Target, a TIGR04076 family protein (or one domain of it) from an unclassified Candidatus Bathyarchaeota archaeon: MKSYKLIGKIVKVEGECVARHHIGEEFDLTLYSEKADKFPRTPNVCGFLYNAIFPYLVALQFGGVFSWEKDKDKFLAGCPDNYKVVIEIRRVRT

Starting binder, a 114-residue nanobody: DVQLQESGGGLVQAGGSLRLSCAASGSVRSLLVMGWWRQAPGKEREFVARIDILGNTELADSVKGRFTISIDSAENTLALQMNRLKPEDTAVYYCFAFGPGLYWGQGTQVTVSS

Here is the predicted structure of the unmutated complex.
């Protein structure tokens, strides 16, 4: 299985985010580090955003692809508050 | 849910132009990505173009320089401007949208005669 790091970047904030996210914030969203053989704790990211993107993190972490996208190593997702916060998730081979 | 309606397909001579539209209705505020795939008879679906809510676009190598993708955010209408059409562009063109569900249109036929 290929080893992946997942990096999230906040790319849009419409209005004010109650969790105080701002454009340009980056997070290590890696769910499993095969090298370290551990499940890292979650980064300091809004719990509602994290919950909403978690299924995509699982898919990306373990080699999945999204059949409607050409670039299989990037994915755009948003928070449950009408996608006022948008995060870009990049999958990087390690 | 989101409903997608394509229009603008048809028959055009090689070298001609055609503009496809895809109108999105329903829960459209959550849409993050819209785009086009196409399928010629007997072939697998092929990526054509996509645009995201940031305005970033991606086009397949086979259509770069000939096709342009855009969105009218006021009307939630995706457009694909197709110039210098070739017979190999003949296909059913499907609009798609993602956010968080995945939605597909019914398809519109584009036929390019030589």
């Amino acid at each position: 299985m290929k080893s992946y790091k997942l990096i999230g970047k906040i790319v849009k904030v419409e209005g004010e985010c109650v969790a105080r996210h701002h454009i340009g914030e980056e997070f290590d969203l890696t769910l499993y580090s095969e090298k370290a053989d551990k499940f890292p704790r979650t980064p300091n990211v809004c719990g509602f955003l994290y919950n909403a993107i978690f299924p995509y993190l699982v898919a990306l972490q373990f080699g999945g692809v999204f059949s409607w996208e050409k670039d299989k190593d990037k994915f755009l997702a948003g928070c449950p508050d009408n996608y006022k916060v948008v995060i870009e998730i990049r999958r990087v081979r390690t | 849910d989101v409903q997608l309606q394509e229009s603008g397909g048809g028959l055009v001579q090689a070298g001609g132009s055609l503009r496809l539209s895809c109108a999105a209705s329903g829960s459209v505020r959550s849409l993050l990505v819209m785009g086009w795939w196409r399928q010629a008879p007997g072939k697998e679906r092929e990526f054509v173009a996509r645009i995201d809510i940031l305005g970033n676009t991606e086009l397949a190598d086979s259509v770069k320089g000939r096709f342009t993708i855009s969105i009218d955010s006021a009307e939630n209408t995706l457009a694909l401007q197709m110039n210098r059409l070739k017979p190999e562009d003949t296909a059913v063109y499907y609009c798609f949208a993602f956010g968080p569900g995945l939605y597909w249109g019914q398809g519109t036929q584009v036929t390019v005669s030589s």

Residues were numbered sequentially along each chain, not by an antibody scheme. The site combined strand residues (Val11, Phe75, Leu76, Ala77, Val86), loop residues (Trp68, Glu69, Lys70, Tyr83) and the helical Tyr56. The nanobody met it with all three CDR loops and with its framework residues Trp37 and Phe47. All structures and binding outcomes here were computed, and no affinity was measured. Every swap was made in the nanobody, on the current lead, which at first was the starting binder.

The first design was p.Arg50Asn. In CDR2, Arg50 had packed against the target's Glu69 and formed a salt bridge with it. The variant was predicted to bind more weakly, and it could not be placed reliably on the target. Short, neutral asparagine cannot supply an ion pair, and this lead probably depended on having a positive partner for Glu69.

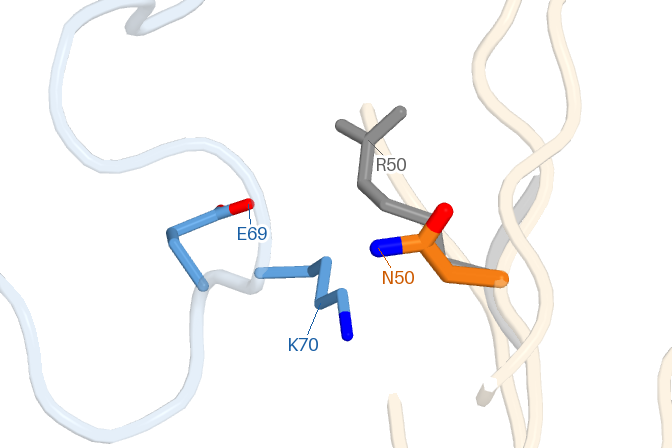
The p.Arg50Asn swap near Glu69 and Lys70, with the old side chain gray, the new one orange and target residues blue. Only one of the repeated predictions is pictured each time, with dashes for its possible hydrogen bonds; a bond that most other predictions lack is treated as absent in the text.

Next came p.Leu32Tyr/p.Arg50His/p.Gly99Trp. Leu32 in CDR1 had rested on the target's Leu76, Ala77, Tyr83 and Val86, Arg50 had paired with Glu69, and Gly99 in CDR3 had grazed Tyr83. Predicted binding was weaker, with no trustworthy pose. Crowding by the larger rings and loss of the ion pair were both plausible causes.

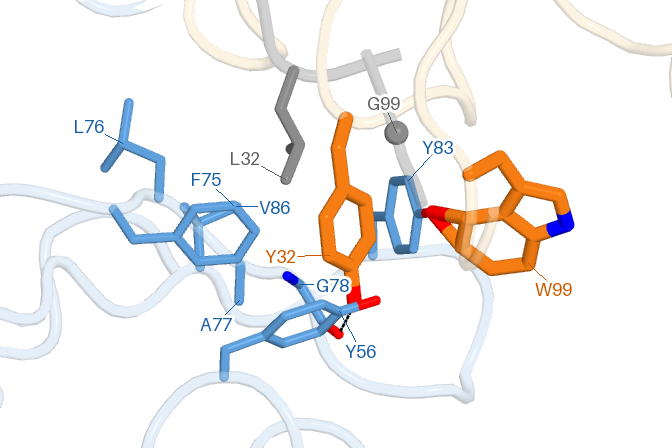
The p.Leu32Tyr/p.Gly99Trp swaps with the target's Leu76, Ala77, Tyr83 and Val86.

In p.Arg50Tyr/p.Gly99Thr/p.Pro100Arg/p.Leu102Val, the partner of the target's Glu69 changed along with part of CDR3. There Gly99 had brushed Tyr83, Pro100 had packed against it, and Leu102 had lain on Trp68. This design was also predicted to bind more weakly. Its placement was uncertain, but replacing both glycine and proline may have reshaped the loop, besides the lost salt bridge.

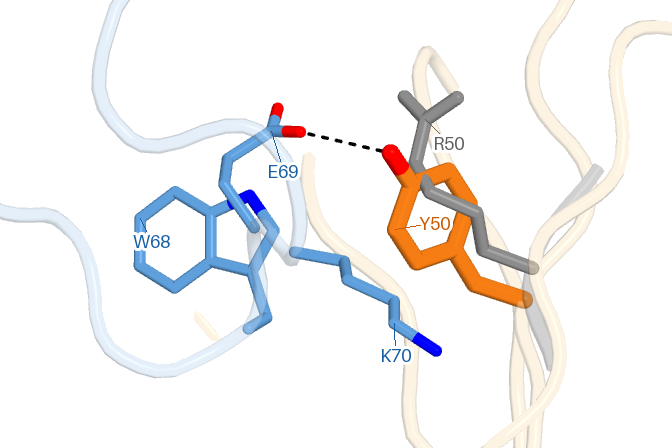
The p.Arg50Tyr swap beside the target's Trp68, Glu69 and Lys70.

The design p.Leu32Arg/p.Ile53Leu/p.Phe98Tyr/p.Gly99Leu involved every CDR. Leu32 had covered the target patch around Ala77, Ile53 in CDR2 had touched Val86, Phe98 in CDR3 had sat among Tyr56, Trp68 and Phe75, and Gly99 had skimmed Tyr83. Weaker binding was predicted, and no dependable complex emerged. A charge on the largely nonpolar patch was one suspect among several.

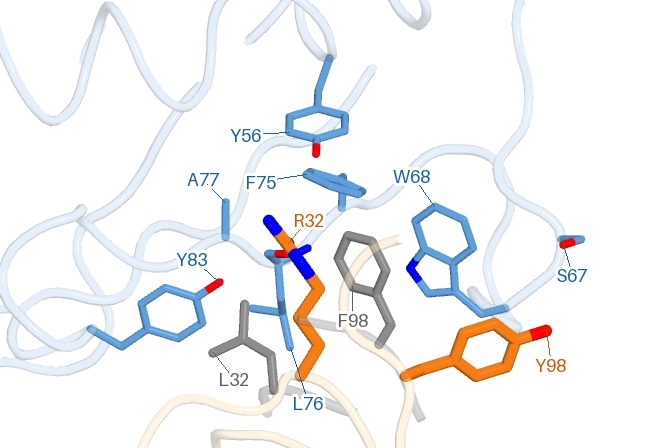
The p.Leu32Arg/p.Phe98Tyr swaps with the target's Tyr56, Trp68, Phe75, Leu76, Ala77 and Tyr83.

With p.Leu54Val/p.Phe98Glu/p.Leu102Thr, the residues replaced were CDR2's Leu54, which had packed on the target's Val11, Phe98 in its aromatic cluster, and Leu102 on Trp68. The variant was expected to bind more weakly and had no well-defined pose. Glutamate at 98 would have brought negative charge near the target's Glu69, while the smaller residues may have covered less nonpolar surface.

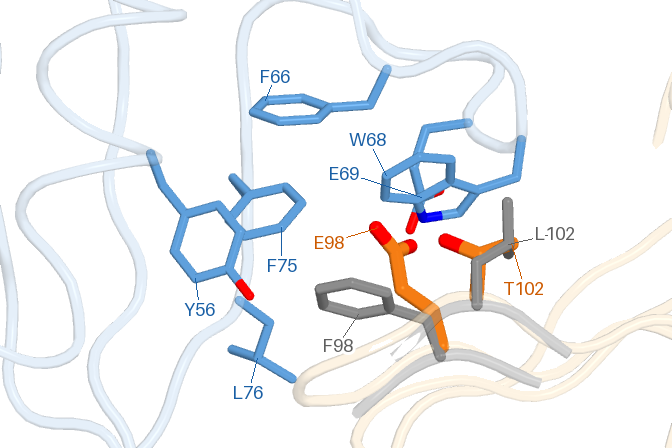
The p.Phe98Glu/p.Leu102Thr swaps laid onto the earlier design's pose, near the target's Tyr56, Trp68, Glu69 and Phe75.

Then followed p.Ile53Arg/p.Phe96Ser/p.Phe98Tyr. Ile53 had contacted the target's Val86, and both CDR3 phenylalanines had leaned on Trp68, with Phe98 also reaching Tyr56 and Phe75. Again the prediction was weaker binding, without a credible placement. Serine could hardly cover Trp68 as a phenyl ring did, though the swaps could not be judged separately. The starting binder remained the current lead.

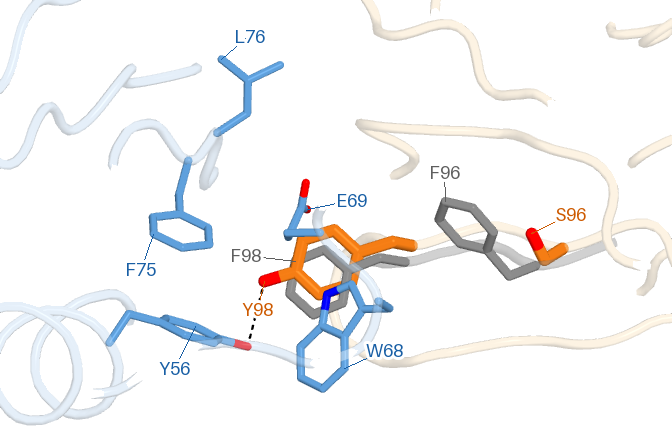
The p.Phe96Ser/p.Phe98Tyr swaps with the target's Tyr56, Trp68 and Phe75.

The single swap p.Asn56Arg altered a CDR2 residue that had made no lasting contact with the target. It was predicted to bind far more tightly and became the current lead. Arg56 formed a salt bridge with the target's Glu88, and Ile53 gained packing on Tyr83. The nanobody's Ser30 and Pro100 eased off Tyr83, and its Glu58 off Lys70. Arginine's length and charge most likely let an idle position reach an unused acidic partner, outweighing those losses.

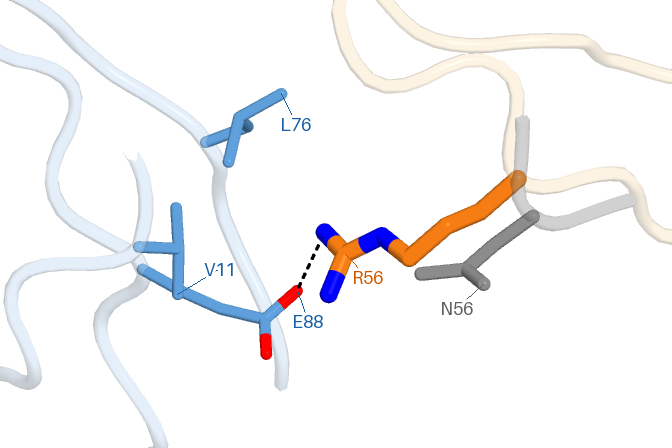
The p.Asn56Arg swap with the target's Val11, Leu76 and Glu88.

On that background came p.Leu31Trp/p.Leu54Ile/p.Phe98Arg/p.Leu102Pro. Leu31 in CDR1 had only grazed the target's Tyr83, Leu54 had met Val11, Phe98 had occupied the aromatic cluster, and Leu102 had touched Trp68. Tighter binding was predicted, and all four swaps were carried forward.

Arg98 packed on the target's Glu69 and Phe75, formed a salt bridge with Glu69 and hydrogen-bonded to the backbone of Leu76. Ile54 touched Val11 and Lys12, Pro102 stayed on Trp68, and Trp31 found no stable partner. Trp68 lost its backbone hydrogen bond with the nanobody's Trp37 and its packing with the nanobody's Trp104. Arginine plausibly suited position 98 because its stem could pack while its tip made polar bonds, although its share of the gain was not isolated.

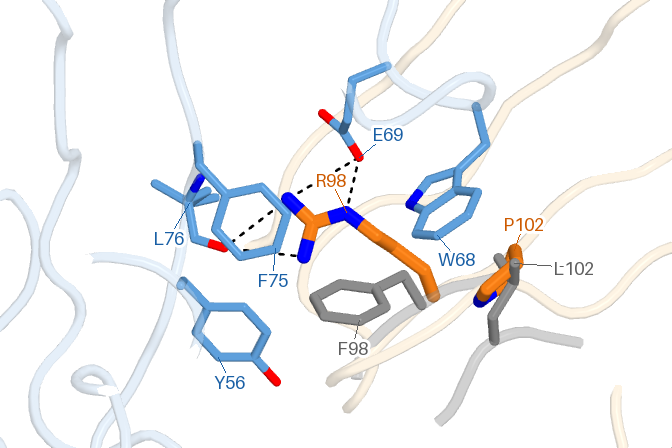
The p.Phe98Arg/p.Leu102Pro swaps with the target's Trp68, Glu69, Phe75 and Leu76.

In p.Val33Pro, the CDR1 residue replaced had been only lightly in touch with the target's Leu76. The design was predicted to bind far more weakly, and no reliable pose was found. So faint a contact did not explain the drop. Proline lacks an amide hydrogen and restricts the backbone, so it may have distorted the segment supporting Leu32.

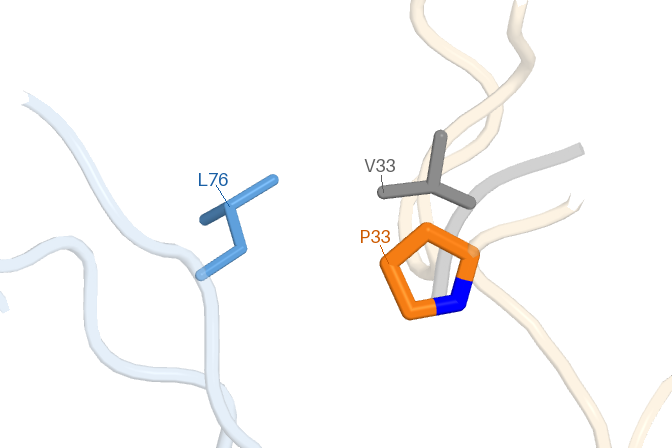
The p.Val33Pro swap beside the target's Leu76.

The combination p.Leu32Arg/p.Glu58Leu/p.Phe96Pro followed. In this lead, Leu32 had packed on the target's Ala77, Tyr83 and Val86, CDR2's Glu58 was back against Lys70, and Phe96 lay on Trp68. Predicted binding was much weaker, and the complex was poorly defined. A charge on the nonpolar patch, a missing acid beside Lys70 and proline at the base of CDR3 could each have contributed.

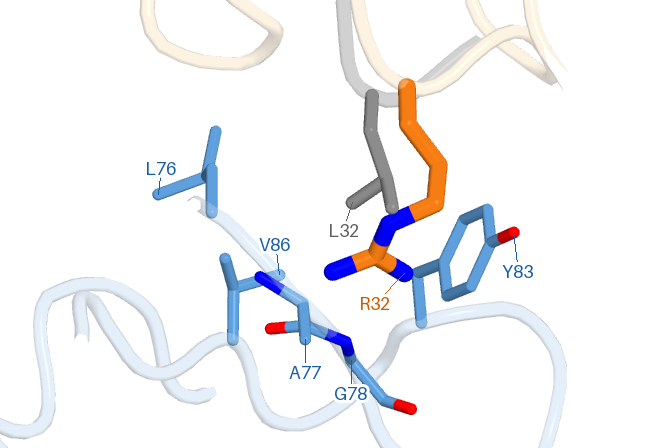
The p.Leu32Arg swap laid onto the earlier design's pose, with the target's Leu76, Ala77, Tyr83 and Val86.

Next was p.Ser30Val/p.Leu32Val/p.Arg56His. Ser30 in CDR1 had brushed the target's Tyr83, Leu32 had held its usual patch, and Arg56 had paired with Glu88. This design was expected to bind far more weakly. Val30 packed on Tyr83, and Val32 touched Leu76 and Tyr83 but missed Ala77 and Val86. His56, shorter than arginine and mostly neutral, made no persistent contact. The added packing apparently could not offset the lost salt bridge and the altered fit at 32.

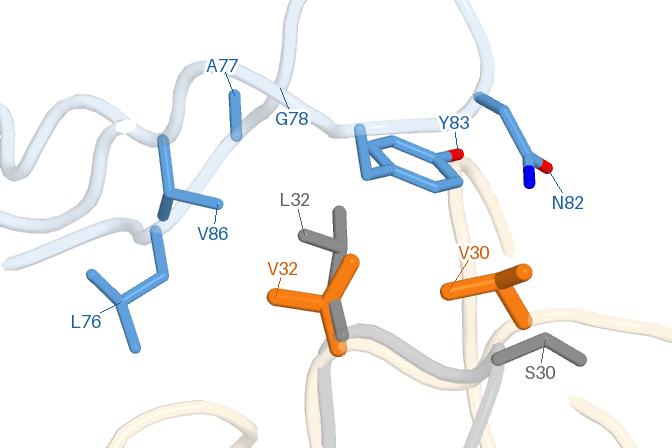
The p.Ser30Val/p.Leu32Val swaps with the target's Leu76, Ala77, Tyr83 and Val86.

The design p.Ser30Gly/p.Leu32Met/p.Ile53Val/p.Gly99Arg changed residues around the target's Tyr83. Ser30 and Gly99 had skimmed it, while Leu32 and Ile53 had packed on it and on Val86, with Leu32 also on Ala77. The prediction was weaker binding. Met32 lay on Leu76, Ala77, Gly78 and Val86, and Val53 kept Val86, but both let go of Tyr83. Arg99 packed on that ring, and Gly30 still grazed it. The nanobody's Arg29 gained a salt bridge with the target's Glu14, plus packing and a backbone hydrogen bond with Asn82. These gains perhaps mattered less than the original packing on Tyr83.

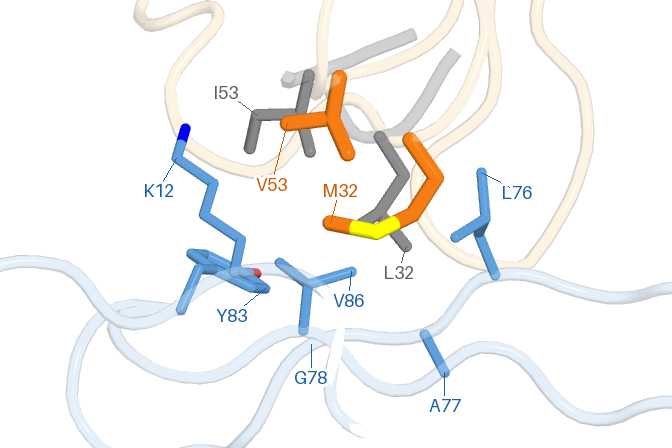
The p.Leu32Met/p.Ile53Val swaps with the target's Leu76, Ala77, Gly78, Tyr83 and Val86.

Then came p.Arg50His/p.Asp52Glu/p.Pro100Ser. Arg50 had formed a salt bridge with the target's Glu69, Asp52 in CDR2 had packed on Leu76, and Pro100 had lightly touched Tyr56, Phe75 and Tyr83. The variant was predicted to bind more tightly and became the current lead.

The longer Glu52 kept Leu76 and formed a salt bridge with the target's Lys74, although it lay near the like-charged Glu88. The backbone of Ser100 hydrogen-bonded to the target's Tyr56 and Tyr83. His50 merely grazed Lys70, Ile54 lost Lys12, and Arg56 now sat near the positive Lys74 and Arg90. The new polar bonds probably outweighed these costs, though no single swap could be credited. Arg50 may have become dispensable because Arg98 now paired with Glu69, unlike in the earlier designs that removed it.

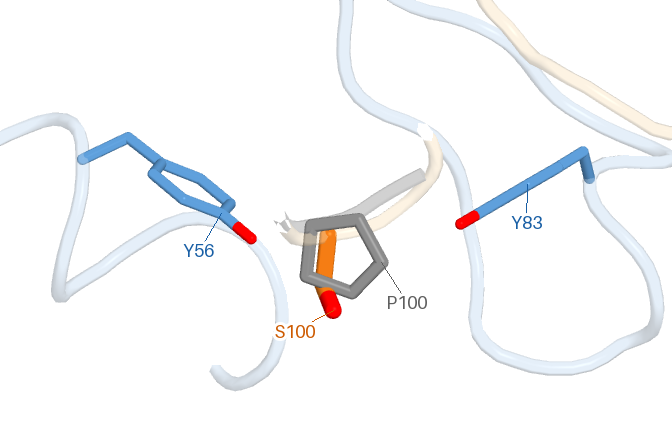
The p.Pro100Ser swap with the target's Tyr56 and Tyr83.

The swap p.Leu32Lys was made alone, at a residue that had packed on the target's Ala77, Tyr83 and Val86. Far weaker binding was predicted. Lys32 kept Ala77 and Tyr83 and even hydrogen-bonded to Tyr83, but it lost Val86. Elsewhere, Arg98 stopped packing on Glu69, and Ser100 lost its bond to Tyr83. A hydrogen bond was likely poor payment for putting a charge on a nonpolar surface.

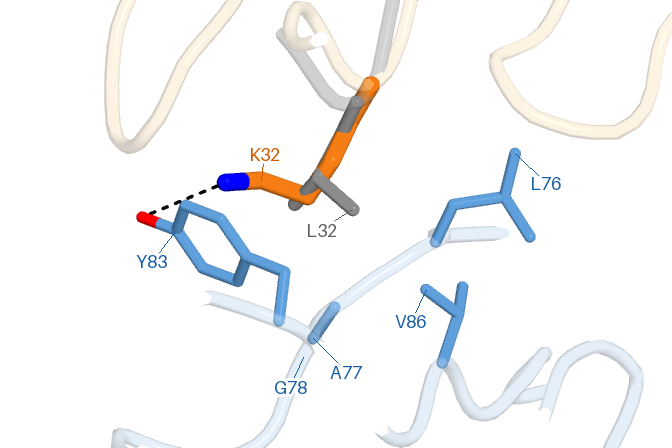
The p.Leu32Lys swap with the target's Leu76, Ala77, Tyr83 and Val86.

In p.His50Leu/p.Ile53Leu/p.Arg56Lys/p.Pro102Ile, His50 had brushed the target's Lys70, Ile53 had covered Tyr83 and Val86, Arg56 had paired with Glu88, and Pro102 had rested on Trp68. This design was predicted to bind much more weakly. Leu50 and Ile102 kept their predecessors' contacts, but Leu53 lost Val86. Lys56 lost the salt bridge while remaining near Lys74 and Arg90. Leu32 gained the target's Leu76, Ile54 regained Lys12, and Glu58 paired with Lys74, without making up the difference. Lysine may have retained arginine's repulsions while lacking its reach to Glu88.

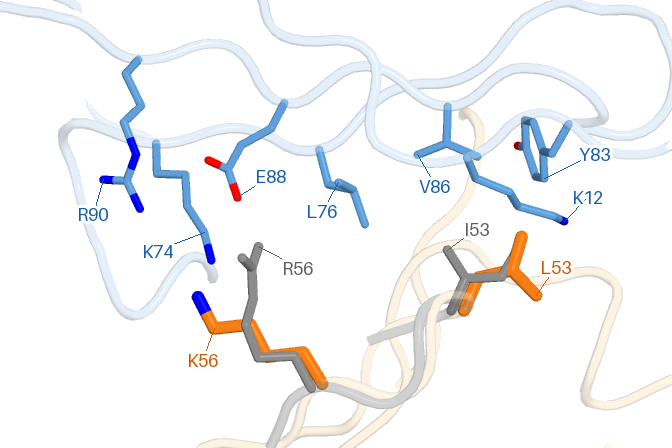
The p.Ile53Leu/p.Arg56Lys swaps with the target's Lys74, Tyr83, Val86, Glu88 and Arg90.

The design p.Leu32Arg/p.Glu52Pro/p.Arg56Tyr replaced Leu32 on its nonpolar patch, Glu52 against the target's Lys74 and Leu76, and Arg56 opposite Glu88. Binding was expected to be far weaker, and the nanobody could not be placed with confidence. Neither proline nor tyrosine could preserve the CDR2 salt bridges, and the charge at 32 probably added to the damage.

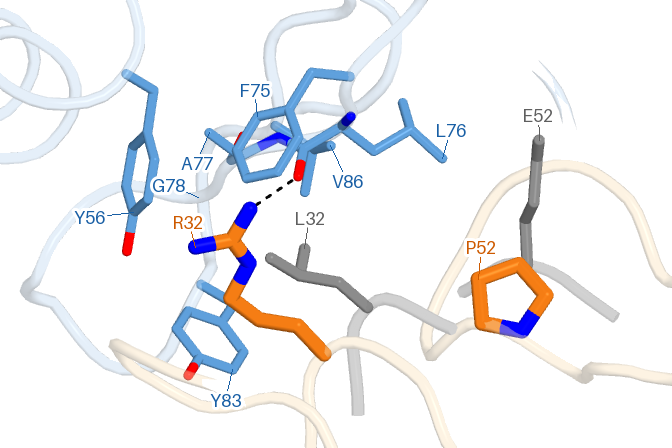
The p.Leu32Arg/p.Glu52Pro swaps with the target's Leu76, Ala77, Tyr83 and Val86.

With p.Ser30Asp, an acid replaced a residue that had scarcely touched the target's Tyr83. Predicted binding was essentially unchanged, and the swap was not kept. Asp30 grazed Tyr83 just as serine had, and Glu58 picked up packing on the target's Lys70. Position 30 seemed peripheral enough for this charge to matter little.

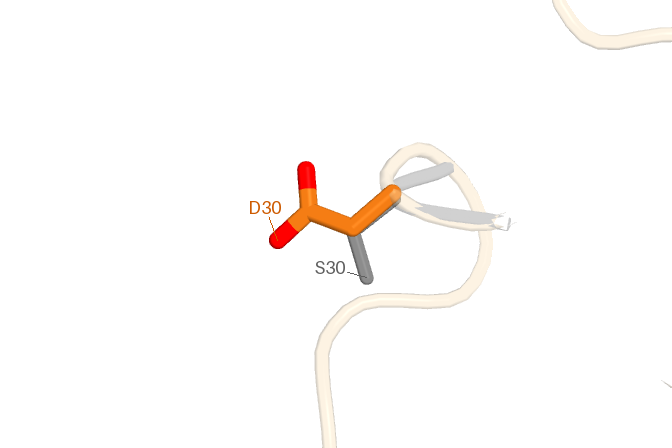
The p.Ser30Asp swap, with no target residue close enough to be drawn.

The best design overall was therefore p.Leu31Trp/p.Arg50His/p.Asp52Glu/p.Leu54Ile/p.Asn56Arg/p.Phe98Arg/p.Pro100Ser/p.Leu102Pro. It was predicted to bind far more tightly than the starting nanobody, with a confidently modelled interface.

Its sequence: DVQLQESGGGLVQAGGSLRLSCAASGSVRSWLVMGWWRQAPGKEREFVAHIEIIGRTELADSVKGRFTISIDSAENTLALQMNRLKPEDTAVYYCFARGSGPYWGQGTQVTVSS

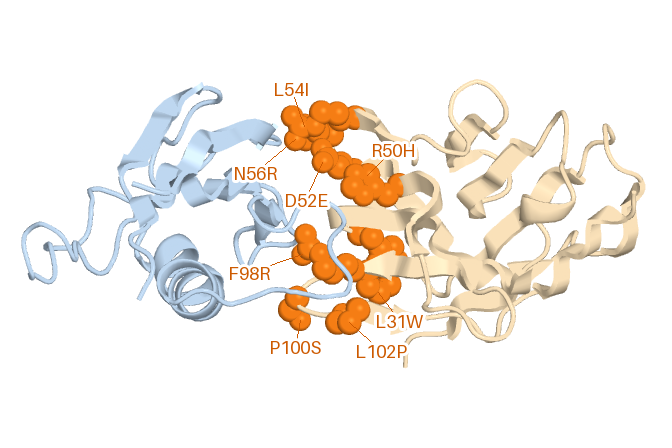
The whole final complex, with the target pale blue, the binder pale orange and side chains that differ from the start as orange spheres.

The predictions favored nonpolar packing flanked by long, well-matched charged side chains. Leucine at nanobody position 32 and isoleucine at 53 covered the target's Tyr83 and Val86, while Ile54 met Val11. Trp37, Phe96 and Pro102 packed around the target's Trp68, and Phe47 lay against Lys70. Among the charges, arginine at 56 facing Glu88 had the clearest support. Glutamate at 52 facing Lys74, arginine at 98 facing Glu69, and serine at 100 with its backbone bonded to the target's Tyr56 and Tyr83 were favored only as parts of combinations.

The predictions argued against a positive charge at 32, proline at 33, and leaving the target's Glu69 without a positive partner. Every design that replaced Leu32, Ile53, Phe96, Gly99 or Arg56 was predicted to bind more weakly, even with close substitutes, although most of those swaps came in groups. Extra contacts at the rim were not expected to repay the loss of the central packing or the salt bridge to Glu88.